The target is the phosphohistidine phosphatase SixA from Oceanospirillaceae, and the binder is a 64-residue minibinder.

Target sequence: MPRLFIFRHGTAVPGMDLDSDRPLTPLGEGEARSAGQWLAPLISADTRLVVSPYLRAQQTALALNTPCETEVWPGLTPSGDPSAVSEFLIEETRDVIVVSHLPLVGRLASLLVDGRALDQPWSPAEGWVLGGDVFAPGCMTVEQIWYPALGNTFGEASNH
Starting binder sequence: QEELEELKKELEKELKPSFEASKEYYIKVAKSKGEFSEEVKKELEKYLEEAKKQMIEEYINKNF

In silico complex, binder last:
């Protein structure tokens, strides 16, 4: 069954004139590298990697250090429509990584799991793994959540 | 400053149902892995409270 990996970009520099040019901070780059270490055993070079055109998302994808070729898609910007993302992925049979932003990542996860695009909190570099037969509204389940905790990572202590 | 605090409270009130629903995702994942305990619940609640505050700040300042 295919999986969808949903990441928010790492911590970025605030308050720039052009929002799309806000780069990751050194902390944000480290967050993304840590996410990549967690992600590595779950993916392969056949995994599809789709990234927002915004600099902070592209830098996050680079720091994830995957074997995947990067695809840039403007549907993953902060103002993206979660239904449009679902439609973009509807026929996909490979595992997919998306690197995107709030509010879209939260609304997308809620849409795919519960069929309703509700806001929810999502920390920088936090990643969710959704599983299901199809990347469609209400058709998926949350299998894993990884986050660089503000102090501790919830999944980091889990070594079963 | 005081106007900013009122805006935060209104946004928090508006988002409260979504935050409660969000907590259920994290709890369900922890239970499915056999990792759920009272200590994990407390840590999760602390994490989500901080994530909520951060999200509200990001919405107000448009730091998406």
């Amino acid at each position: 069954m295919p999986r969808l990996f949903i990441f928010r970009h790492g911590t970025a520099v605030p308050g720039m004139d052009l929002d799309s040019d806000r780069p990751l901070t050194p902390l944000g780059e480290g967050e993304a590298r840590s996410a990549g270490q967690w992600l590595a055993p779950l993916i392969s070079a056949d995994t599809r990697l789709v990234v927002s055109p915004y600099l902070r998302a592209q830098q996050t994808a680079l720091a994830l250090n995957t074997p995947c070729e990067t695809e840039v898609w403007p549907g993953l910007t902060p103002s993206g429509d979660p239904s449009a993302v679902s439609e973009f992925l509807i026929e996909e049979t490979r595992d997919v990584i998306v690197v995107s932003h709030l509010p879209l990542v939260g609304r997308l996860a809620s849409l795919l799991v519960d069929g309703r695009a509700l806001d929810q909190p999502w920390s920088p570099a936090e990643g969710w793994v959704l599983g299901g037969d199809v990347f469609a509204p209400g058709c998926m389940t949350v299998e894993q959540i990884w986050y660089p905790a503000l102090g501790n990572t919830f999944g980091e202590a889990s070594n079963h | 400053q005081e106007e900013l605090e009122e805006l935060k409270k209104e946004l928090e009130k508006e988002l409260k149902p979504s935050f409660e629903a969000s907590k259920e995702y994290y709890i369900k994942v922890a239970k499915s892995k056999g990792e759920f305990s009272e200590e994990v619940k407390k840590e999760l609640e602390k994490y989500l409270e901080e994530a909520k505050k951060q999200m509200i700040e990001e919405y107000i300042n448009k730091n998406f």

The structures described here, and every change in binding, come from a computational model scoring predicted interfaces, not from experiments.

## Positions 25 and 35

The first variant paired two mutations, Y to N at position 25 and E to S at position 35. In the starting design, the reference at this point, Y25 sat on the binder's first helix, where it packed against the target's V113, D114, Q120, W128 and V142 and hydrogen-bonded to D114. E35, in the loop between the helices, had no steady target contact. Put simply, the pair was predicted to make this binder stick to the target far less tightly, and the reference stayed as it was. The model no longer settled on a binding arrangement it trusted, so there were no new contacts to read. Asparagine lacks tyrosine's broad aromatic ring, which may have mattered, but the two mutations were not separated.

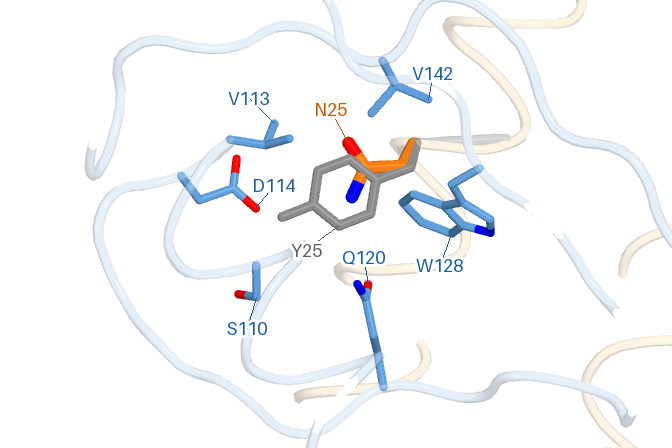
Close-up of Y to N at position 25 (old side chain gray, new one orange), with target residues S110, V113, D114, Q120, W128 and V142 in blue. The close-ups each come from a single predicted structure, whose polar contacts are dashed; a bond that most other predictions lack is treated as absent in the text.

## Position 35

Next came E to V at position 35 alone, in the same loop, where the glutamate had touched nothing on the target consistently. Our model suggests that this mutation strongly hinders recognition of the target, and it was not kept. V35 did pack against the target's F154, and the binder's Y47 gained contact with E126. Against that, L15 lost its packing on D119, Y59 its hydrogen bond to D119, and N63 its packing on P14. These losses lay at other binder positions, and the contacts do not explain why a loop valine should cost so much.

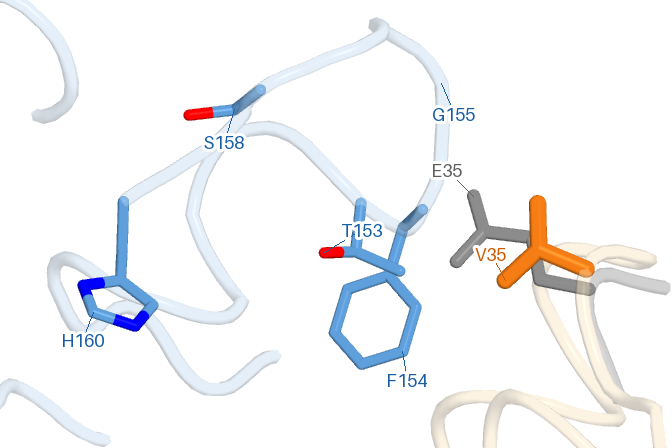
Close-up of E to V at position 35, with target residues T153, F154, G155, S158 and H160.

## Position 55

The third variant carried M to F at position 55. This residue lies on the second helix, and the methionine had packed against the target's L102, D119, Q120 and P121. Following the mutation, predicted binding to the target was greatly enhanced, and F55 was carried forward into a new reference. The phenylalanine still packed on L102, D119 and Q120, though no longer on P121. Elsewhere, S18 picked up packing on L118 and the backbone of N63 hydrogen-bonded to R22, while Y59 lost its bond to D119 and F64 its contact with P78. A likely reason is that a rigid aromatic ring suits this partly greasy surface better than a flexible methionine.

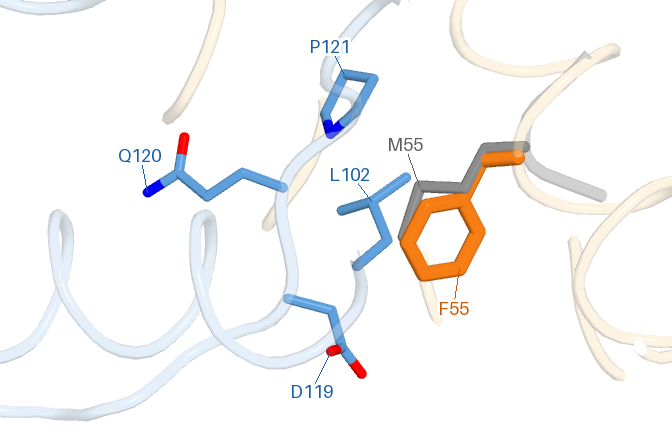
Close-up of M to F at position 55, with target residues L102, D119, Q120 and P121.

## Position 63

N63 sits in the binder's C-terminal tail. In the reference it packed on the target's P14, its side chain hydrogen-bonded to the backbone of G15, and its own backbone hydrogen-bonded to R22. The variant changed N to E here. Swapped into the reference, the mutation was predicted to leave binding about the same, so N63 stayed. E63 kept the packing on P14 and the backbone bond to R22 but lost the bond to G15. Perhaps the side-chain bond contributed little, since the other contacts survived without it.

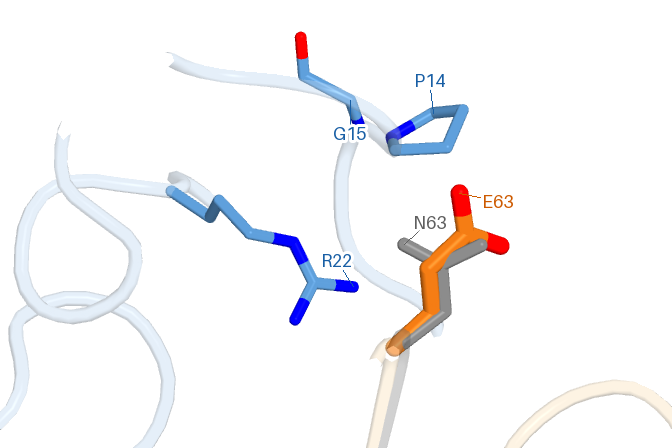
Close-up of N to E at position 63, with target residues P14, G15 and R22.

## Position 22

Here the mutation was S to N at position 22, on the first helix. The serine had hydrogen-bonded to the target's Q120 and packed on P121. Introducing asparagine was predicted to leave binding to the target essentially intact, and the reference was unchanged. N22 kept both contacts and added packing on Q120, and F55 regained P121. In exchange, S18 lost L118, F19 lost Q120 and K33 lost Q144. Both side chains are small and polar, which probably explains why either was accepted.

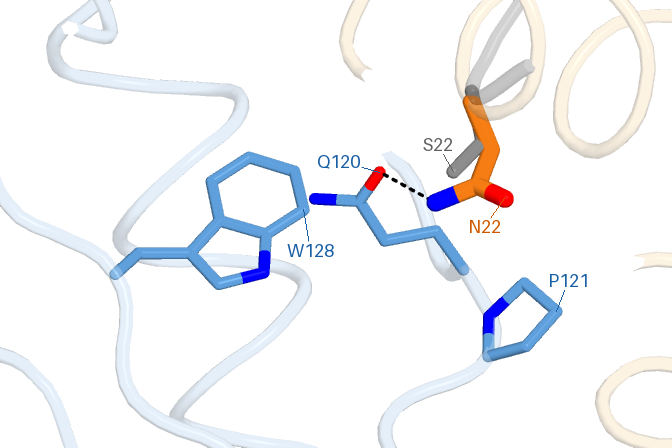
Close-up of S to N at position 22, with target residues Q120, P121 and W128.

## Positions 19 and 25

Two first-helix mutations came together, F to T at position 19 and Y to H at position 25. F19 had packed on the target's Q120 and P121; Y25 still held its pocket of V113, D114, Q120, W128 and V142, with the hydrogen bond to D114. With the reference as the baseline, the pair was predicted to lower affinity for the target by a large margin, and neither mutation was kept. Again the model gave no arrangement worth trusting. Both changes removed aromatic bulk, a plausible cause, but the variant cannot say which one did the harm.

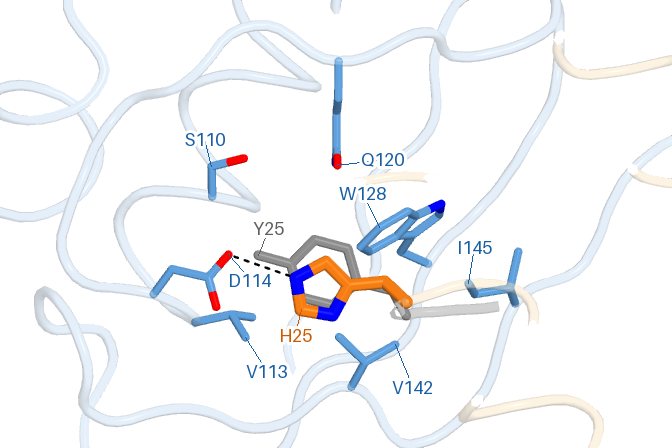
Close-up of Y to H at position 25, with target residues S110, V113, D114, Q120, W128, V142 and I145.

## Position 62

This variant changed K to E at position 62, in the C-terminal tail. The lysine had made only marginal contact with the target's D19 and R22. Put simply, the mutation was predicted to make this binder stick to the target far less tightly, and K62 stayed. E62 placed a negative charge near D19, which is also negative. Its neighbour N63 lost all its contacts, with P14, G15 and R22, although S22 gained packing on Q120 and F55 on P121. Repulsion between the two acids probably helped to dislodge the tail.

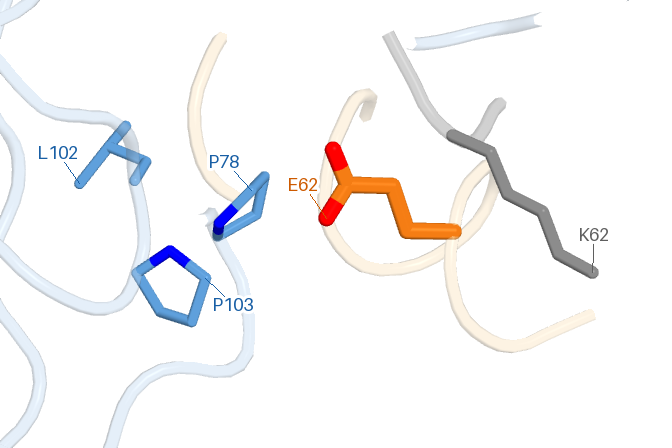
Close-up of K to E at position 62, with target residues P78, L102 and P103.

## Positions 18 and 26

Two more first-helix mutations were combined, S to D at position 18 and Y to H at position 26. S18 had packed on the target's L118, with its side chain hydrogen-bonded to the backbone of D119. Y26 had hydrogen-bonded to E126 and packed on E126, W128, I145 and Y147. Our model suggests that the pair enhances recognition of the target, a plain gain, and both mutations were carried forward into a new reference.

D18 kept both of the serine's contacts, though its charge sat close to the like charge of D119. H26 still packed on W128, I145 and Y147 and now hydrogen-bonded to Y147 instead of E126. Nearby, S22 gained Q120, Y25 gained S110 and E43 gained F154, while F19 lost Q120, Y25 lost V142 and V29 lost E143. Histidine is aromatic and polar, so it could plausibly replace tyrosine here, but the gain cannot be divided between the two mutations.

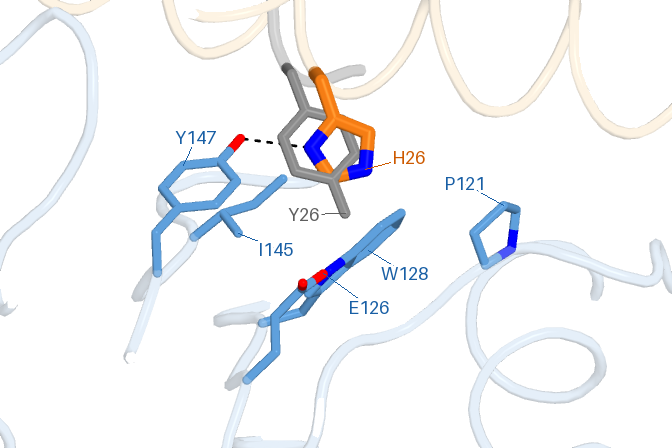
Close-up of Y to H at position 26, with target residues P121, E126, W128, I145 and Y147.

## Positions 9 and 63

The next variant joined K to R at position 9 with N to E at position 63. K9, on the first helix, had no steady target contact, while N63 held P14, G15 and R22 as before. Following these mutations, predicted binding to the target was practically unaltered, and the reference stood. R9 also touched nothing steadily, E63 reproduced all three of the asparagine's contacts, and Y47 gained packing on A149. Lysine and arginine share a positive charge, so little change was to be expected at position 9.

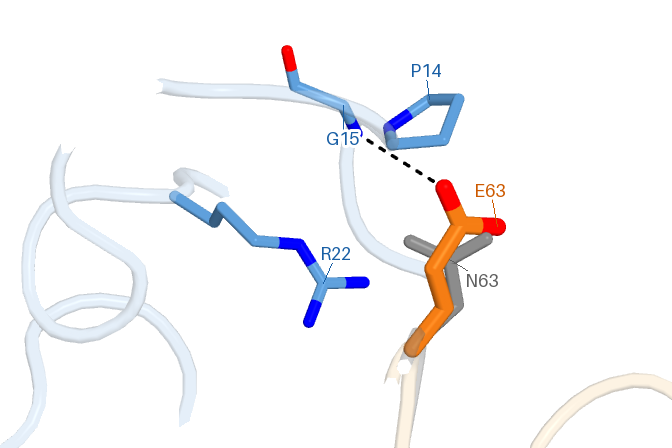
Close-up of N to E at position 63, with target residues P14, G15 and R22.

## Position 26

H to M at position 26 was then tried alone. In the reference, H26 packed on the target's W128, I145 and Y147 and hydrogen-bonded to Y147. Swapped into the reference, the mutation was predicted to impair binding to the target, and H26 stayed. M26 packed only on I145. D18 and S22 each gained a backbone hydrogen bond to Q120, and D18 packed on D119, but Y25 lost S110 and Q120, and S22 lost its packing on Q120. Methionine is neither aromatic nor able to replace histidine's hydrogen bond, the likely reason for the drop.

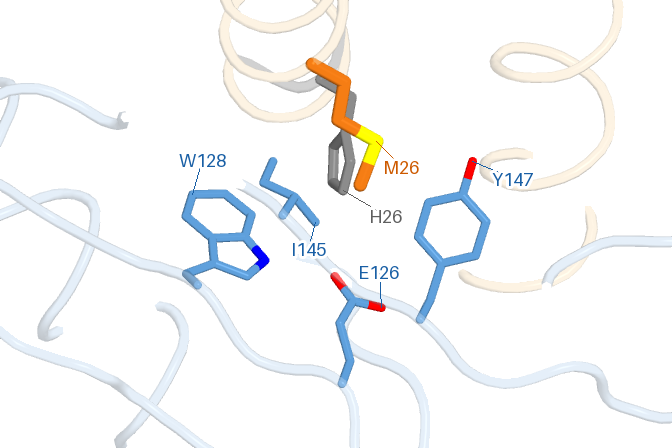
Close-up of H to M at position 26, with target residues E126, W128, I145 and Y147.

## Position 22 again

S to N at position 22 was repeated in the newer reference, where S22 hydrogen-bonded to and packed on the target's Q120. Introducing it was again predicted to leave binding to the target about level, and S22 stayed. N22 kept those contacts, packed on P121 and hydrogen-bonded to that residue's backbone. D18 now packed on D119 without the earlier close approach of like charges. The extra contacts brought no clear predicted benefit, and nothing in them explains why.

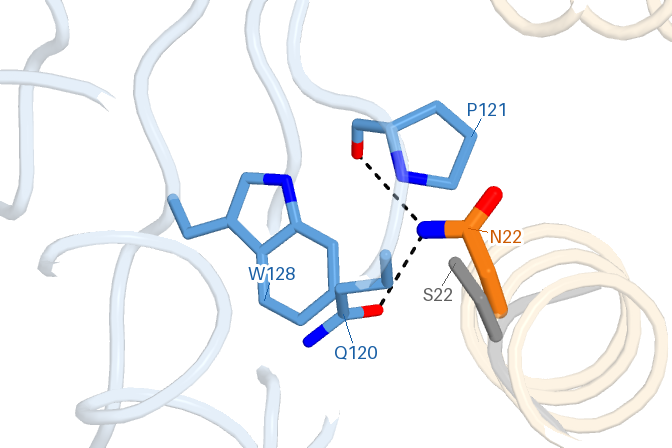
Close-up of S to N at position 22, with target residues Q120, P121 and W128.

## Positions 25 and 43

This variant combined Y to E at position 25 with E to F at position 43. Y25 packed on the target's S110, V113, D114, Q120 and W128 and hydrogen-bonded to D114; E43, on the second helix, packed on F154. With the reference as the baseline, the pair was predicted to lower affinity for the target greatly, and it was dropped. The binder took up a different pose, in which E25 formed a salt bridge with R8 and packed on P124, and F43 packed on P148 and A149. A negative charge would probably be unwelcome beside D114, which may have favored the shift, though F43 could also have contributed.

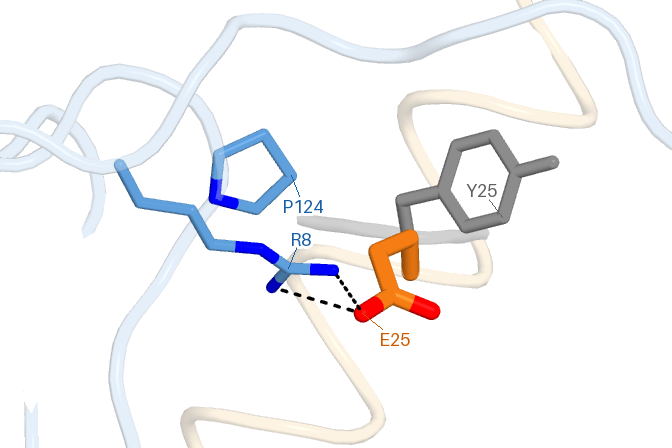
Close-up of Y to E at position 25, the old binder laid onto the new pose, with target residues R8 and P124.

## Position 63 again

N to E at position 63 was now tested alone in the newer reference, where N63 still contacted the target's P14, G15 and R22. Put simply, the variant was predicted to stick to the target about as before, and N63 stayed. E63 kept the packing on P14, the side-chain bond to the backbone of G15 and the backbone bond to R22. With the contacts preserved, a level result is unsurprising.

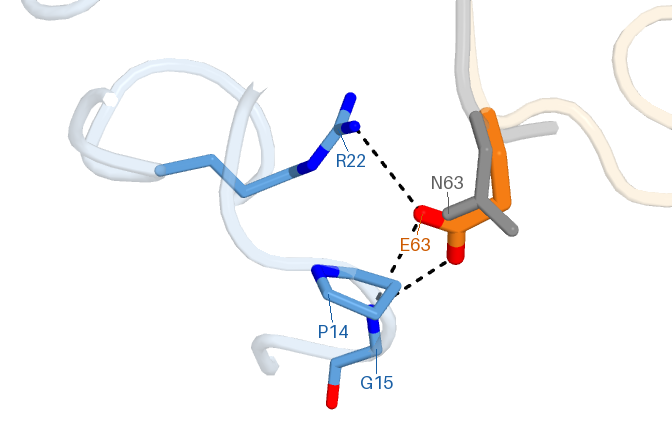
Close-up of N to E at position 63, with target residues P14, G15 and R22.

## Position 30

A to L at position 30 enlarged a first-helix residue that had no steady target contact in the reference. Our model suggests that the mutation does not noticeably affect recognition of the target, and A30 stayed. L30 packed on the target's F154, so the larger greasy side chain did find a partner, but the contact seems to have added little.

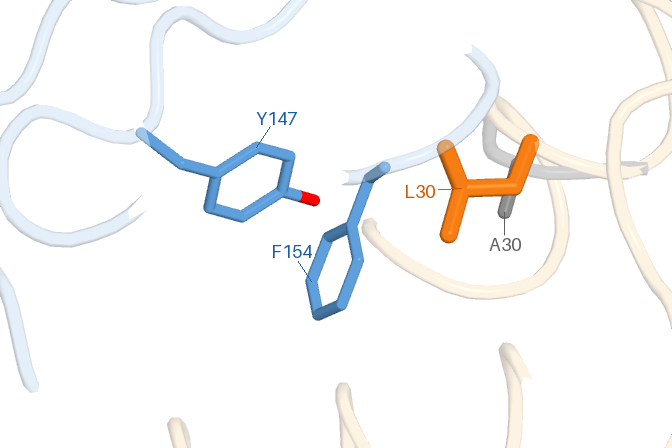
Close-up of A to L at position 30, with target residues Y147 and F154.

## Positions 40 and 58

Two second-helix mutations came together, V to G at position 40 and E to R at position 58. V40 had only grazed the target's G155, while E58 formed a salt bridge with R8. Following the pair, predicted binding to the target was sharply reduced, and neither mutation was kept. No trustworthy arrangement emerged. Putting arginine where a glutamate had faced R8 would set two positive charges against each other, a likely problem, but the glycine may have done harm too.

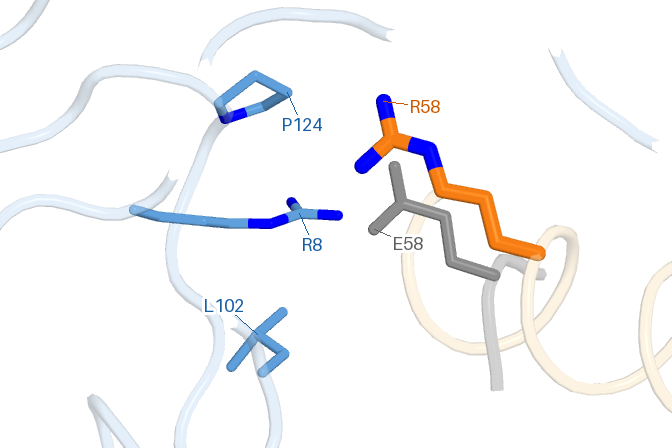
Close-up of E to R at position 58, the variant laid onto the earlier design's pose, with target residues R8, L102 and P124.

## Position 33

The last variant changed K to A at position 33, on the first helix, where the lysine had packed on the target's Q144 and G155. Swapped into the reference, the mutation was predicted not to alter binding to the target appreciably, and K33 stayed. A33 kept G155 and lost Q144, so the longer side chain's extra contact probably counted for little.

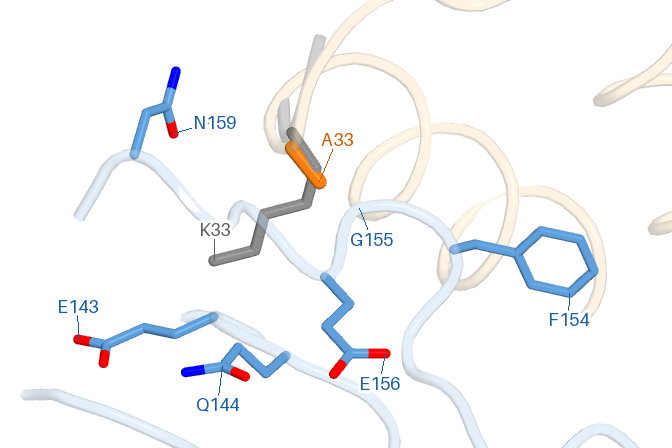
Close-up of K to A at position 33, with target residues E143, Q144, F154, G155, E156 and N159.

## The final design

The best design was therefore the reference that came out of the variant at positions 18 and 26. It carried F55, D18 and H26, and was predicted to bind far better than the starting design.

Final binder sequence: QEELEELKKELEKELKPDFEASKEYHIKVAKSKGEFSEEVKKELEKYLEEAKKQFIEEYINKNF

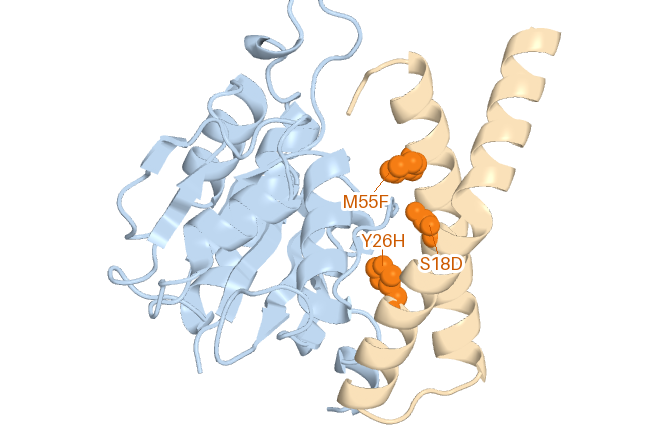
The whole final complex, target pale blue and binder pale orange, with the side chains that differ from the start as orange spheres.

## What this target wants from a binder

The predictions favor an aromatic residue at position 55, set against the target's L102, Q120 and P121; phenylalanine over methionine was the clearest single gain. They also favor keeping tyrosine at position 25, in the pocket around V113, D114 and W128. Asparagine, histidine and glutamate there all came with large predicted losses, though each arrived with a second mutation. F19 is worth keeping on similar grounds, with the same doubt.

At position 26, facing W128, I145 and Y147, histidine was favored over methionine. Its advantage over tyrosine is less certain, because it came together with D18.

Charge matters at the edges. The predictions disfavor an acid at position 62, near D19, and support keeping the acid at position 58 opposite R8, although that test also included a glycine at position 40. Glutamate at position 35 is best left alone: valine there was predicted to be costly, for reasons the contacts do not show.

Other positions looked forgiving. Serine or asparagine served at position 22, asparagine or glutamate at 63, alanine or leucine at 30, and lysine or alanine at 33. Extra contacts at such places did not reliably bring stronger predicted binding, so effort is better spent on the aromatic core and on matching charges.